# Reading a minibinder interface on zonadhesin, swap by swap

The target is the VWFD domain of rabbit zonadhesin, and the binder is a helical miniprotein of 72 residues. Every structure and binding outcome here comes from computer prediction, with nothing measured in a lab.

Target sequence: GVCQVTGDSRYLSFDGSSHPLQGACTYVLAKVCHPNMDLPFFKVSASNEKSSAGGTNAVSLHQVYIEFSGSLVTLQKGNLVLINGTRVALPATSQIRGLNISSSRTHTIVSFWIGAQIKFDGNHVLKITIPAAYYEKVCGICGNYNGEPEDELMMPSDELAASDLEFVKSWKDNNIDPNCQ

Starting design: QTPEELAEEVLRYVARKVDARFAREIAPEYRQYVRNLMAAGKEVNKEILYNFLSTAYQVYLWEKRLREEQQQ

Predicted starting complex, target first:
Amino acid sequence: GVCQVTGDSRYLSFDGSSHPLQGACTYVLAKVCHPNMDLPFFKVSASNEKSSAGGTNAVSLHQVYIEFSGSLVTLQKGNLVLINGTRVALPATSQIRGLNISSSRTHTIVSFWIGAQIKFDGNHVLKITIPAAYYEKVCGICGNYNGEPEDELMMPSDELAASDLEFVKSWKDNNIDPNCQ
Amino acid sequence: QTPEELAEEVLRYVARKVDARFAREIAPEYRQYVRNLMAAGKEVNKEILYNFLSTAYQVYLWEKRLREEQQQ
């Protein structure tokens, strides 16, 4: 399954829905939901920033946050990478078991041993690839990866949002960004 | 119930229902993770604890499988 944040500031879900980036906070794109001991947990969140090229309330992708194995990986513009708040040189192959961080041309690539990958262009384009084992096991703005486009606005409450704005706001990551309104 | 008491309850469940050796081996790292959350003022709940343990367990199984393949 593939989820993206595109260059024209839209989320493109695992199941093909498209939503505009809204708000200048940090939002959960994809995380393991209803976890069990058979799959590793991950969470990918991304913050947005106001766009200088857009009108009022226009935003673009700012930073990417990846929670894995009790650690936090932050992907910043210009291929800068933090692990638990400390900058690391790339490639980073031994700091987090089962996870490698590298660069390819201008992209930062996070690779998991299970076949998941997060590719960030160092600016505002993001691609999240997850293997079929996560089918129906994830939630977030990227959707629930169930092949059904009609339930793509599912909020953490298990209710369908009435609008894209309500949907995106419901996935605000208060753990990463607790004081953002 | 304190965050430490909740964390031990979850670890005992994993030891009993999933893998006792894994639970013993992960205990120091898991307990340190809980202390780190508390020191950072972060919430400690069952979901967060299981998210850590599920990942750690899959890494443990992956590393065990690698060792077994090296012995073939």
């Amino acid at each position: 399954g593939v989820c993206q944040v595109t260059g024209d500031s839209r989320y493109l879900s695992f199941d093909g829905s498209s939503h505009p980036l809204q708000g200048a906070c940090t939002y959960v794109l994809a995380k393991v939901c209803h976890p069990n001991m058979d799959l590793p947990f991950f969470k990918v969140s991304a913050s947005n920033e106001k766009s200088s090229a857009g009108g009022t309330n226009a935003v673009s992708l700012h930073q990417v946050y990846i929670e894995f194995s009790g650690s936090l990986v932050t992907l910043q513009k210009g291929n800068l990478v933090l692990i638990n708040g400390t900058r690391v040189a790339l490639p980073a192959t031994s700091q987090i078991r089962g996870l490698n961080i590298s660069s390819s041309r201008t992209h930062t690539i996070v690779s998991f041993w299970i076949g998941a990958q997060i590719k960030f262009d160092g600016n505002h384009v993001l691609k999240i690839t997850i293997p079929a084992a996560y089918y129906e096991k994830v939630c977030g703005i990227c959707g629930n990866y169930n092949g059904e486009p009609e339930d793509e606005l599912m909020m953490p409450s298990d209710e369908l949002a009435a609008s894209d704005l309500e949907f995106v706001k419901s996935w605000k990551d208060n753990n990463i960004d607790p004081n953002c309104q | 119930q304190t965050p430490e008491e909740l964390a031990e309850e979850v670890l005992r469940y994993v030891a009993r229902k999933v893998d006792a050796r894994f639970a013993r081996e992960i205990a120091p790292e898991y307990r340190q993770y809980v202390r780190n959350l508390m020191a950072a003022g972060k919430e400690v709940n069952k979901e967060i604890l299981y998210n850590f343990l599920s990942t750690a367990y899959q890494v443990y199984l992956w590393e065990k499988r690698l060792r077994e393949e090296q012995q073939q």

The binder lays its third helix across a patch made mostly of target loops. Near the middle, binder T55 hydrogen bonds to the backbone of target F41, while binder Q58 does the same with target M37 and D38. Binder V14, V18, L53, S54 and Y57 gather around target M37, and binder W62 rests on target G98 and W113. Salt bridges join binder E29 and E63 to target R97, and binder E47 to target K31.

Each mutant is built from the best design so far, called the reference, and compared with it.

## 1. Positions 55 and 58

Q: What happens with T to S at position 55 and Q to G at position 58?

A: The pair is predicted to be helpful, and this mutant becomes the reference. Binder S55 keeps the hydrogen bond to the target's F41 backbone and still touches F68 and S69, though no longer P40. Binder G58 gives up glutamine's hydrogen bonds and only grazes target P40 and W113.

Nearby, binder S54 gains a hydrogen bond to the F41 backbone, and binder V59 trades target W113 for F68. Smaller side chains may let the helix settle closer, although neither swap can be credited alone.

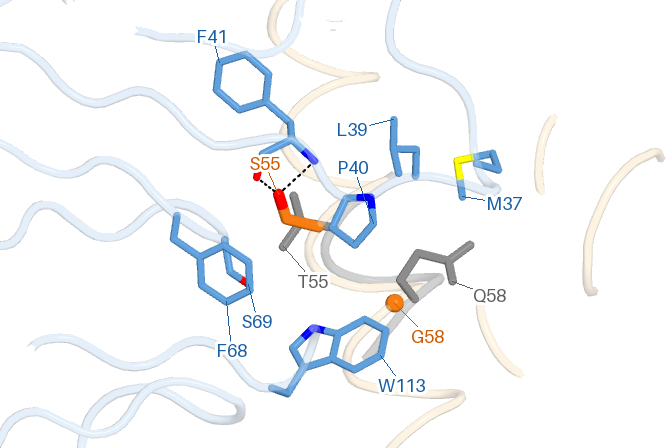
T to S at 55 and Q to G at 58 near target P40, F41 and W113, with old side chains in gray, new ones in orange and target residues in blue. Here and below, any dashes link polar atoms that lie close in one sampled model; the discussion ignores those that don't recur across predictions.

## 2. Positions 29 and 55

Q: How does the binder respond to E to F at position 29 and S to D at position 55?

A: The swaps are predicted to be harmless, and the reference stays. Binder F29, on the second helix, loses the salt bridge to target R97. Binder D55 adds packing on target P40 and F41 and a hydrogen bond to the S69 backbone. Meanwhile, binder S54 loses its hydrogen bond, and binder V59 and W62 leave target F68 and G98, respectively. Gains and losses may cancel.

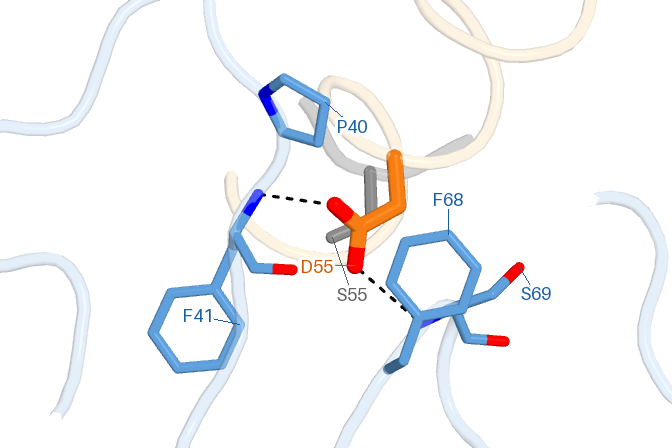
S to D at 55, with target P40, F41, F68 and S69.

## 3. Position 70

Q: What does Q to A at position 70 do?

A: It makes no real difference in silico and is not kept. This binder position lies near the end of the third helix, where neither residue makes lasting contact with the target.

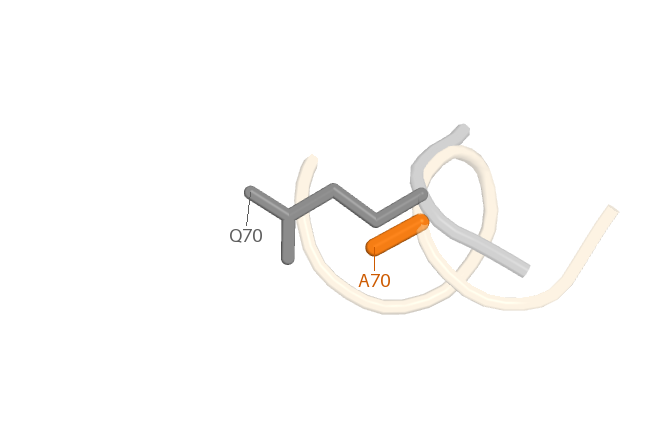
Q to A at 70, with no target residue near enough to draw.

## 4. Positions 29 and 58

Q: What about E to R at position 29 with G to A at position 58?

A: This mutant is predicted to bind far worse. Binder R29 loses the salt bridge and only brushes target S69, and its positive charge may be unwelcome near target R97. Binder A58 presses on target P40 and W113, which glycine hardly reached, so its methyl group could be propping the helix away. Either swap, or both, may be responsible.

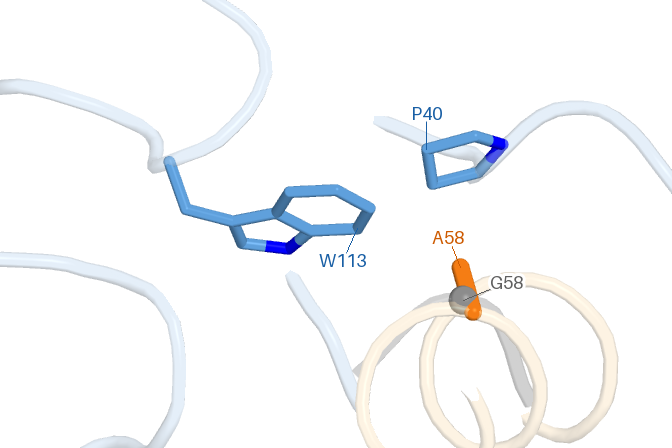
G to A at 58, with target P40 and W113.

## 5. Positions 51 and 55

Q: How do N to V at position 51 and S to R at position 55 fare?

A: Together they are predicted to be very harmful. In the reference, binder N51 lies against target F41 and binder S55 bonds to that residue's backbone. The mutant has no reliable modelled placement, so its contacts cannot be read. Arginine plausibly overfills the space serine occupied, but valine may contribute too.

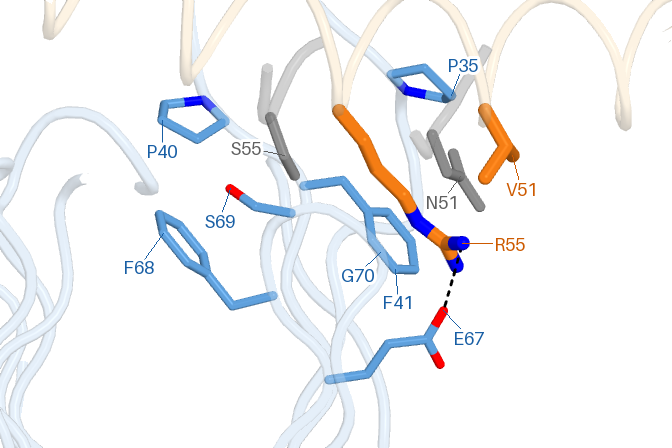
N to V at 51 and S to R at 55, with target residues including F41, F68 and S69.

## 6. Positions 50 and 51

Q: What follows from Y to Q at position 50 and N to Q at position 51?

A: The mutant is predicted to bind about as well as the reference, which remains in place. Binder Y50 only skimmed target P35 and M37, and Q50 has no stable contact. Binder Q51 sits on target F41, as asparagine did. Binder S54 leaves target M37 but gains hydrogen bonds to the backbone of N36 and L39, with no net benefit.

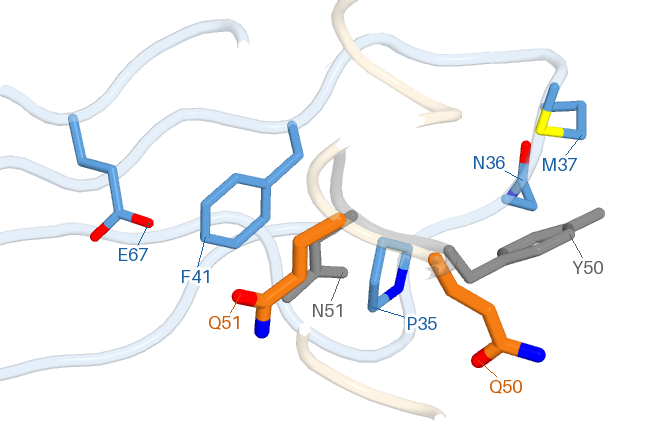
Y to Q at 50 and N to Q at 51, with target residues including P35, M37 and F41.

## 7. Positions 52 and 54

Q: What is the effect of F to H at position 52 and S to M at position 54?

A: The mutant underperforms badly in silico, and its position on the target is too uncertain to interpret. Binder F52 had covered target S69 and G70, while binder S54 touched target M37 and bonded to the F41 backbone. Histidine is more polar than phenylalanine, and methionine is bulkier than serine and has no hydroxyl. Either change could upset the fit.

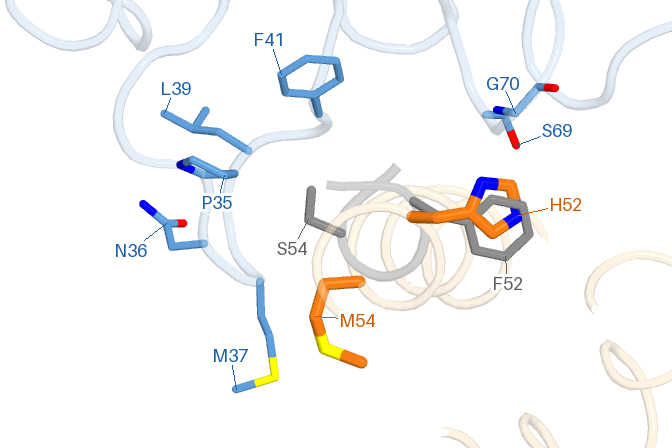
F to H at 52 and S to M at 54, with target residues including M37, F41, S69 and G70.

## 8. Position 29

Q: What does E to L at position 29 do by itself?

A: It is predicted to be harmless, though it earns no place in the reference. The salt bridge to target R97 disappears, and binder L29 finds no regular partner. That bridge seems dispensable, which suggests that its loss alone does not explain mutant 4.

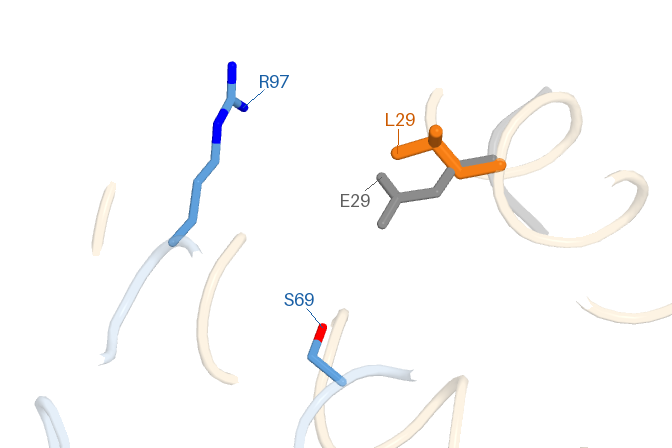
E to L at 29, with target S69 and R97.

## 9. Position 50

Q: How does Y to L at position 50 compare?

A: It outperforms the reference in silico and is carried forward, joining S55 and G58. Where tyrosine made glancing contact with target P35 and M37, binder L50 packs against P35. Binder E47 now rests on that proline as well. A compact, nonpolar leucine may fit the proline ring better than a long aromatic side chain does.

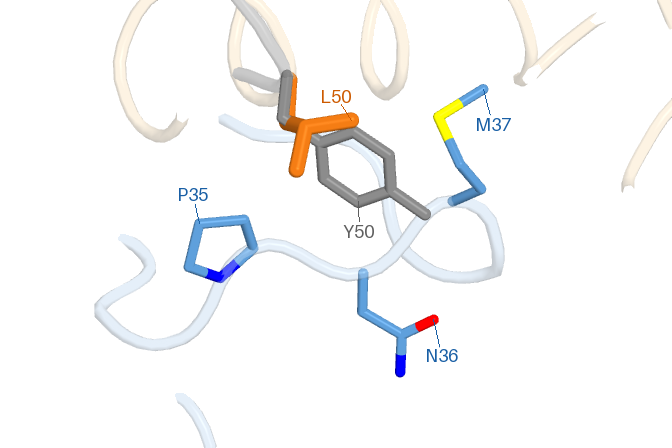
Y to L at 50, with target P35, N36 and M37.

## 10. Position 51

Q: What happens with N to V at position 51 alone?

A: The swap is predicted to be strongly harmful. Binder V51 keeps the contact with target F41 and adds P35, so the contacts do not explain the drop. Valine branches close to the backbone, which may suit this helical site poorly. The result also means that arginine cannot simply take the blame for mutant 5.

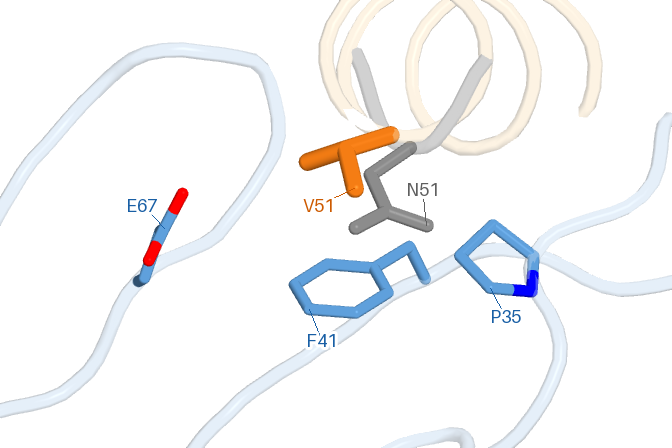
N to V at 51, with target P35, F41 and E67.

## 11. Position 22

Q: What comes of F to A at position 22?

A: Predicted binding is essentially unchanged, and the swap is left behind. Binder F22, on the second helix, only just reaches target M37, and alanine has no consistent contact. The ring appears to add little to this interface.

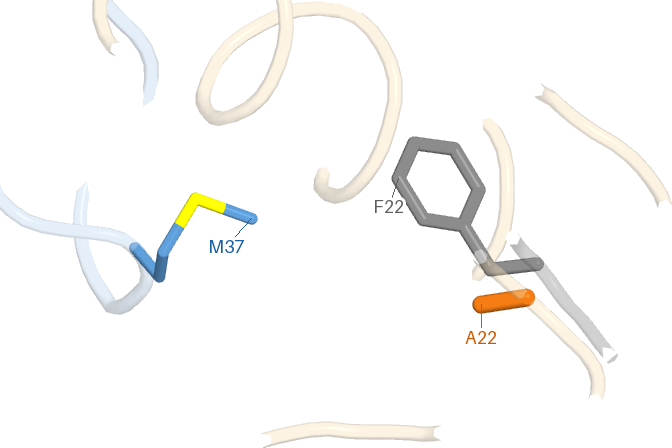
F to A at 22, with target M37.

## 12. Position 63

Q: How does the design take E to N at position 63?

A: It is predicted to bind much worse. Binder E63 formed a salt bridge with target R97, whereas the shorter, uncharged asparagine scarcely reaches it. Farther along the helix, binder L50 comes off target P35. This charge pair seems to matter more than the one at binder position 29.

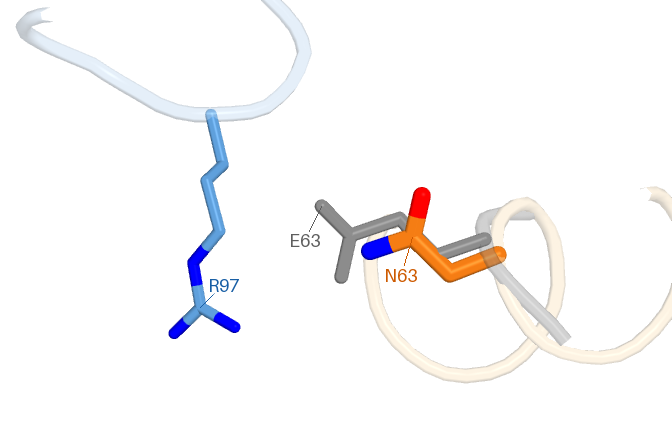
E to N at 63, with target R97.

## 13. Position 51

Q: What about N to S at position 51?

A: Serine is predicted to be harmless, and the reference is unchanged. Binder S51 still touches target F41, so this site accepts a small polar residue. Binder L50 loses its contact with target P35 at no evident cost, a warning that this contact may not be the whole reason mutant 9 improved.

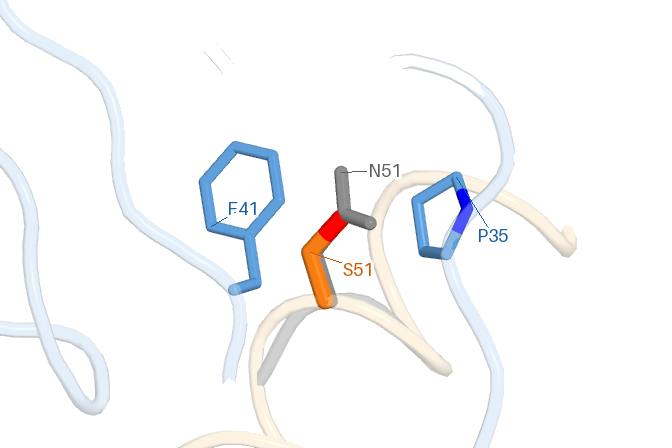
N to S at 51, with target P35 and F41.

## 14. Position 63

Q: What does E to S at position 63 do?

A: This mutant underperforms in silico. Binder S63 loses the salt bridge to target R97 and holds no other contact. Both neutral replacements point to a need for glutamate's charge or reach, although the contacts leave it unclear why serine costs less than asparagine.

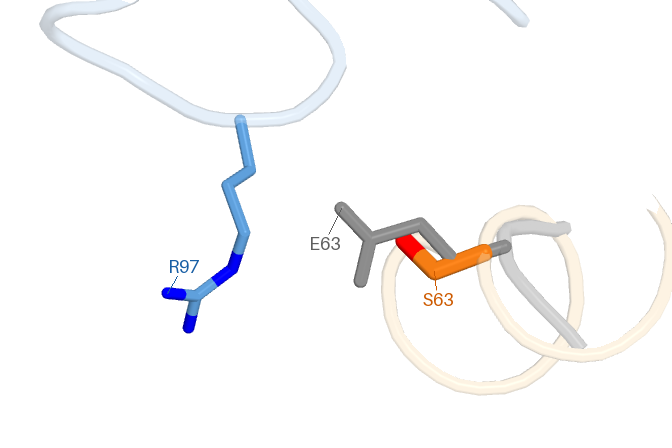
E to S at 63, with target R97.

## 15. Position 29

Q: How does E to D at position 29 fare?

A: The swap is predicted to be neutral and is not adopted. Aspartate keeps the negative charge but is shorter, and binder D29 does not sustain the bridge to target R97. As with leucine, the design does about as well without it.

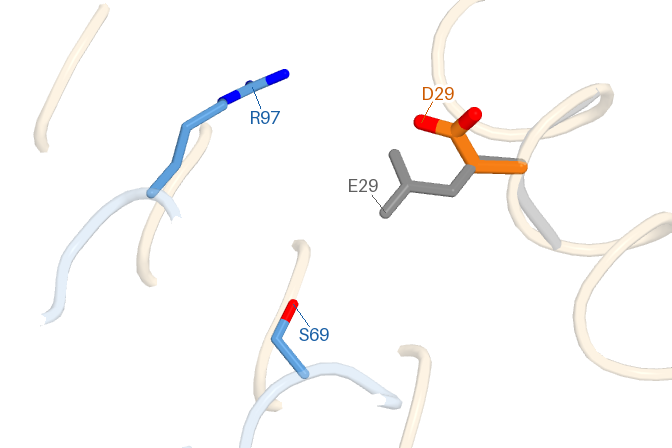
E to D at 29, with target S69 and R97.

## 16. Positions 16 and 53

Q: What happens with R to E at position 16 and L to I at position 53?

A: The combination is predicted to be harmful. Binder position 16, on the first helix, makes no lasting target contact with either residue. Binder I53 still meets target M37, but binder V14 and S54 no longer do. Isoleucine's different branching may disturb that cluster, though an indirect effect of the charge reversal cannot be excluded.

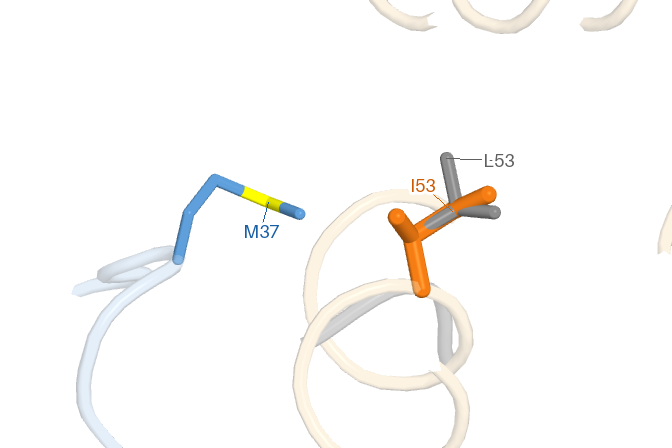
L to I at 53, with target M37.

## 17. Position 59

Q: What is the result of V to K at position 59?

A: The mutant is predicted to bind far worse, and no trustworthy docked arrangement emerges. Binder V59 had nestled against target F68 and R97. Lysine probably brings too much length, along with an unwelcome positive charge, to a spot between an aromatic ring and an arginine.

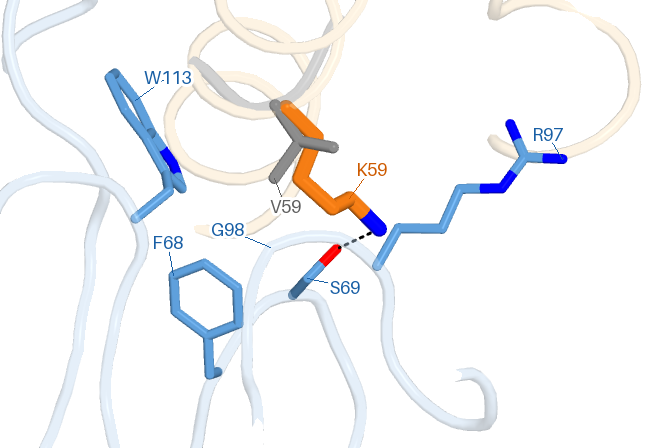
V to K at 59, with target residues including F68, R97 and W113.

## The resulting design

The best design overall is mutant 9, carrying Y to L at position 50, T to S at position 55 and Q to G at position 58. It is predicted to bind far better than the start, with a confidently modelled interface.

Final design: QTPEELAEEVLRYVARKVDARFAREIAPEYRQYVRNLMAAGKEVNKEILLNFLSSAYGVYLWEKRLREEQQQ

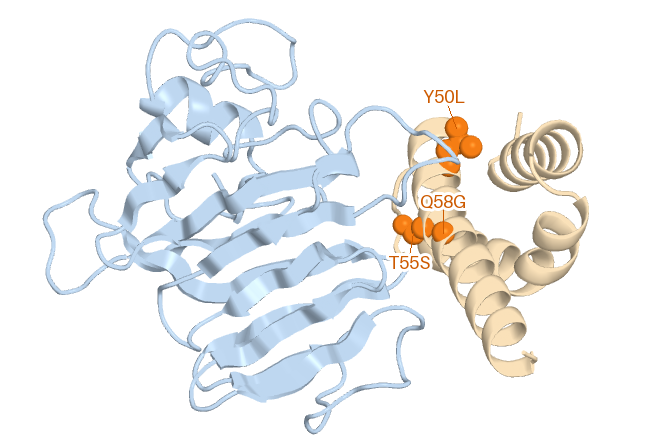
The whole final complex, with the target in pale blue, the binder in pale orange and the side chains that differ from the start as orange spheres.

## What this target wants

The predictions favor a helix with small side chains where it crosses the target's loop at P40 and F41. Binder S54 and S55 bond to the backbone there, with G58 alongside. Every mutant that enlarges one of these fares much worse in silico, except the one with D55, though each also carries a second swap.

Around that center, the favored design has nonpolar packing: binder L50 on target P35, F52 on target S69 and G70, V59 on target F68 and R97, and W62 on target G98 and W113. Binder V14, V18, L53 and Y57 surround target M37. Of these, only positions 50 and 59 are tested singly. Binder position 51 accepts polar N, S or Q against target F41, and position 63 prefers glutamate facing target R97. Binder positions 22 and 70 tolerate alanine, and position 29 can do without its salt bridge.

The predictions argue against valine at binder position 51, lysine at 59 and short neutral residues at 63. Arginine at 29 or 55, histidine at 52 and the pairing of E16 with I53 also deserve caution, although their individual effects remain unresolved.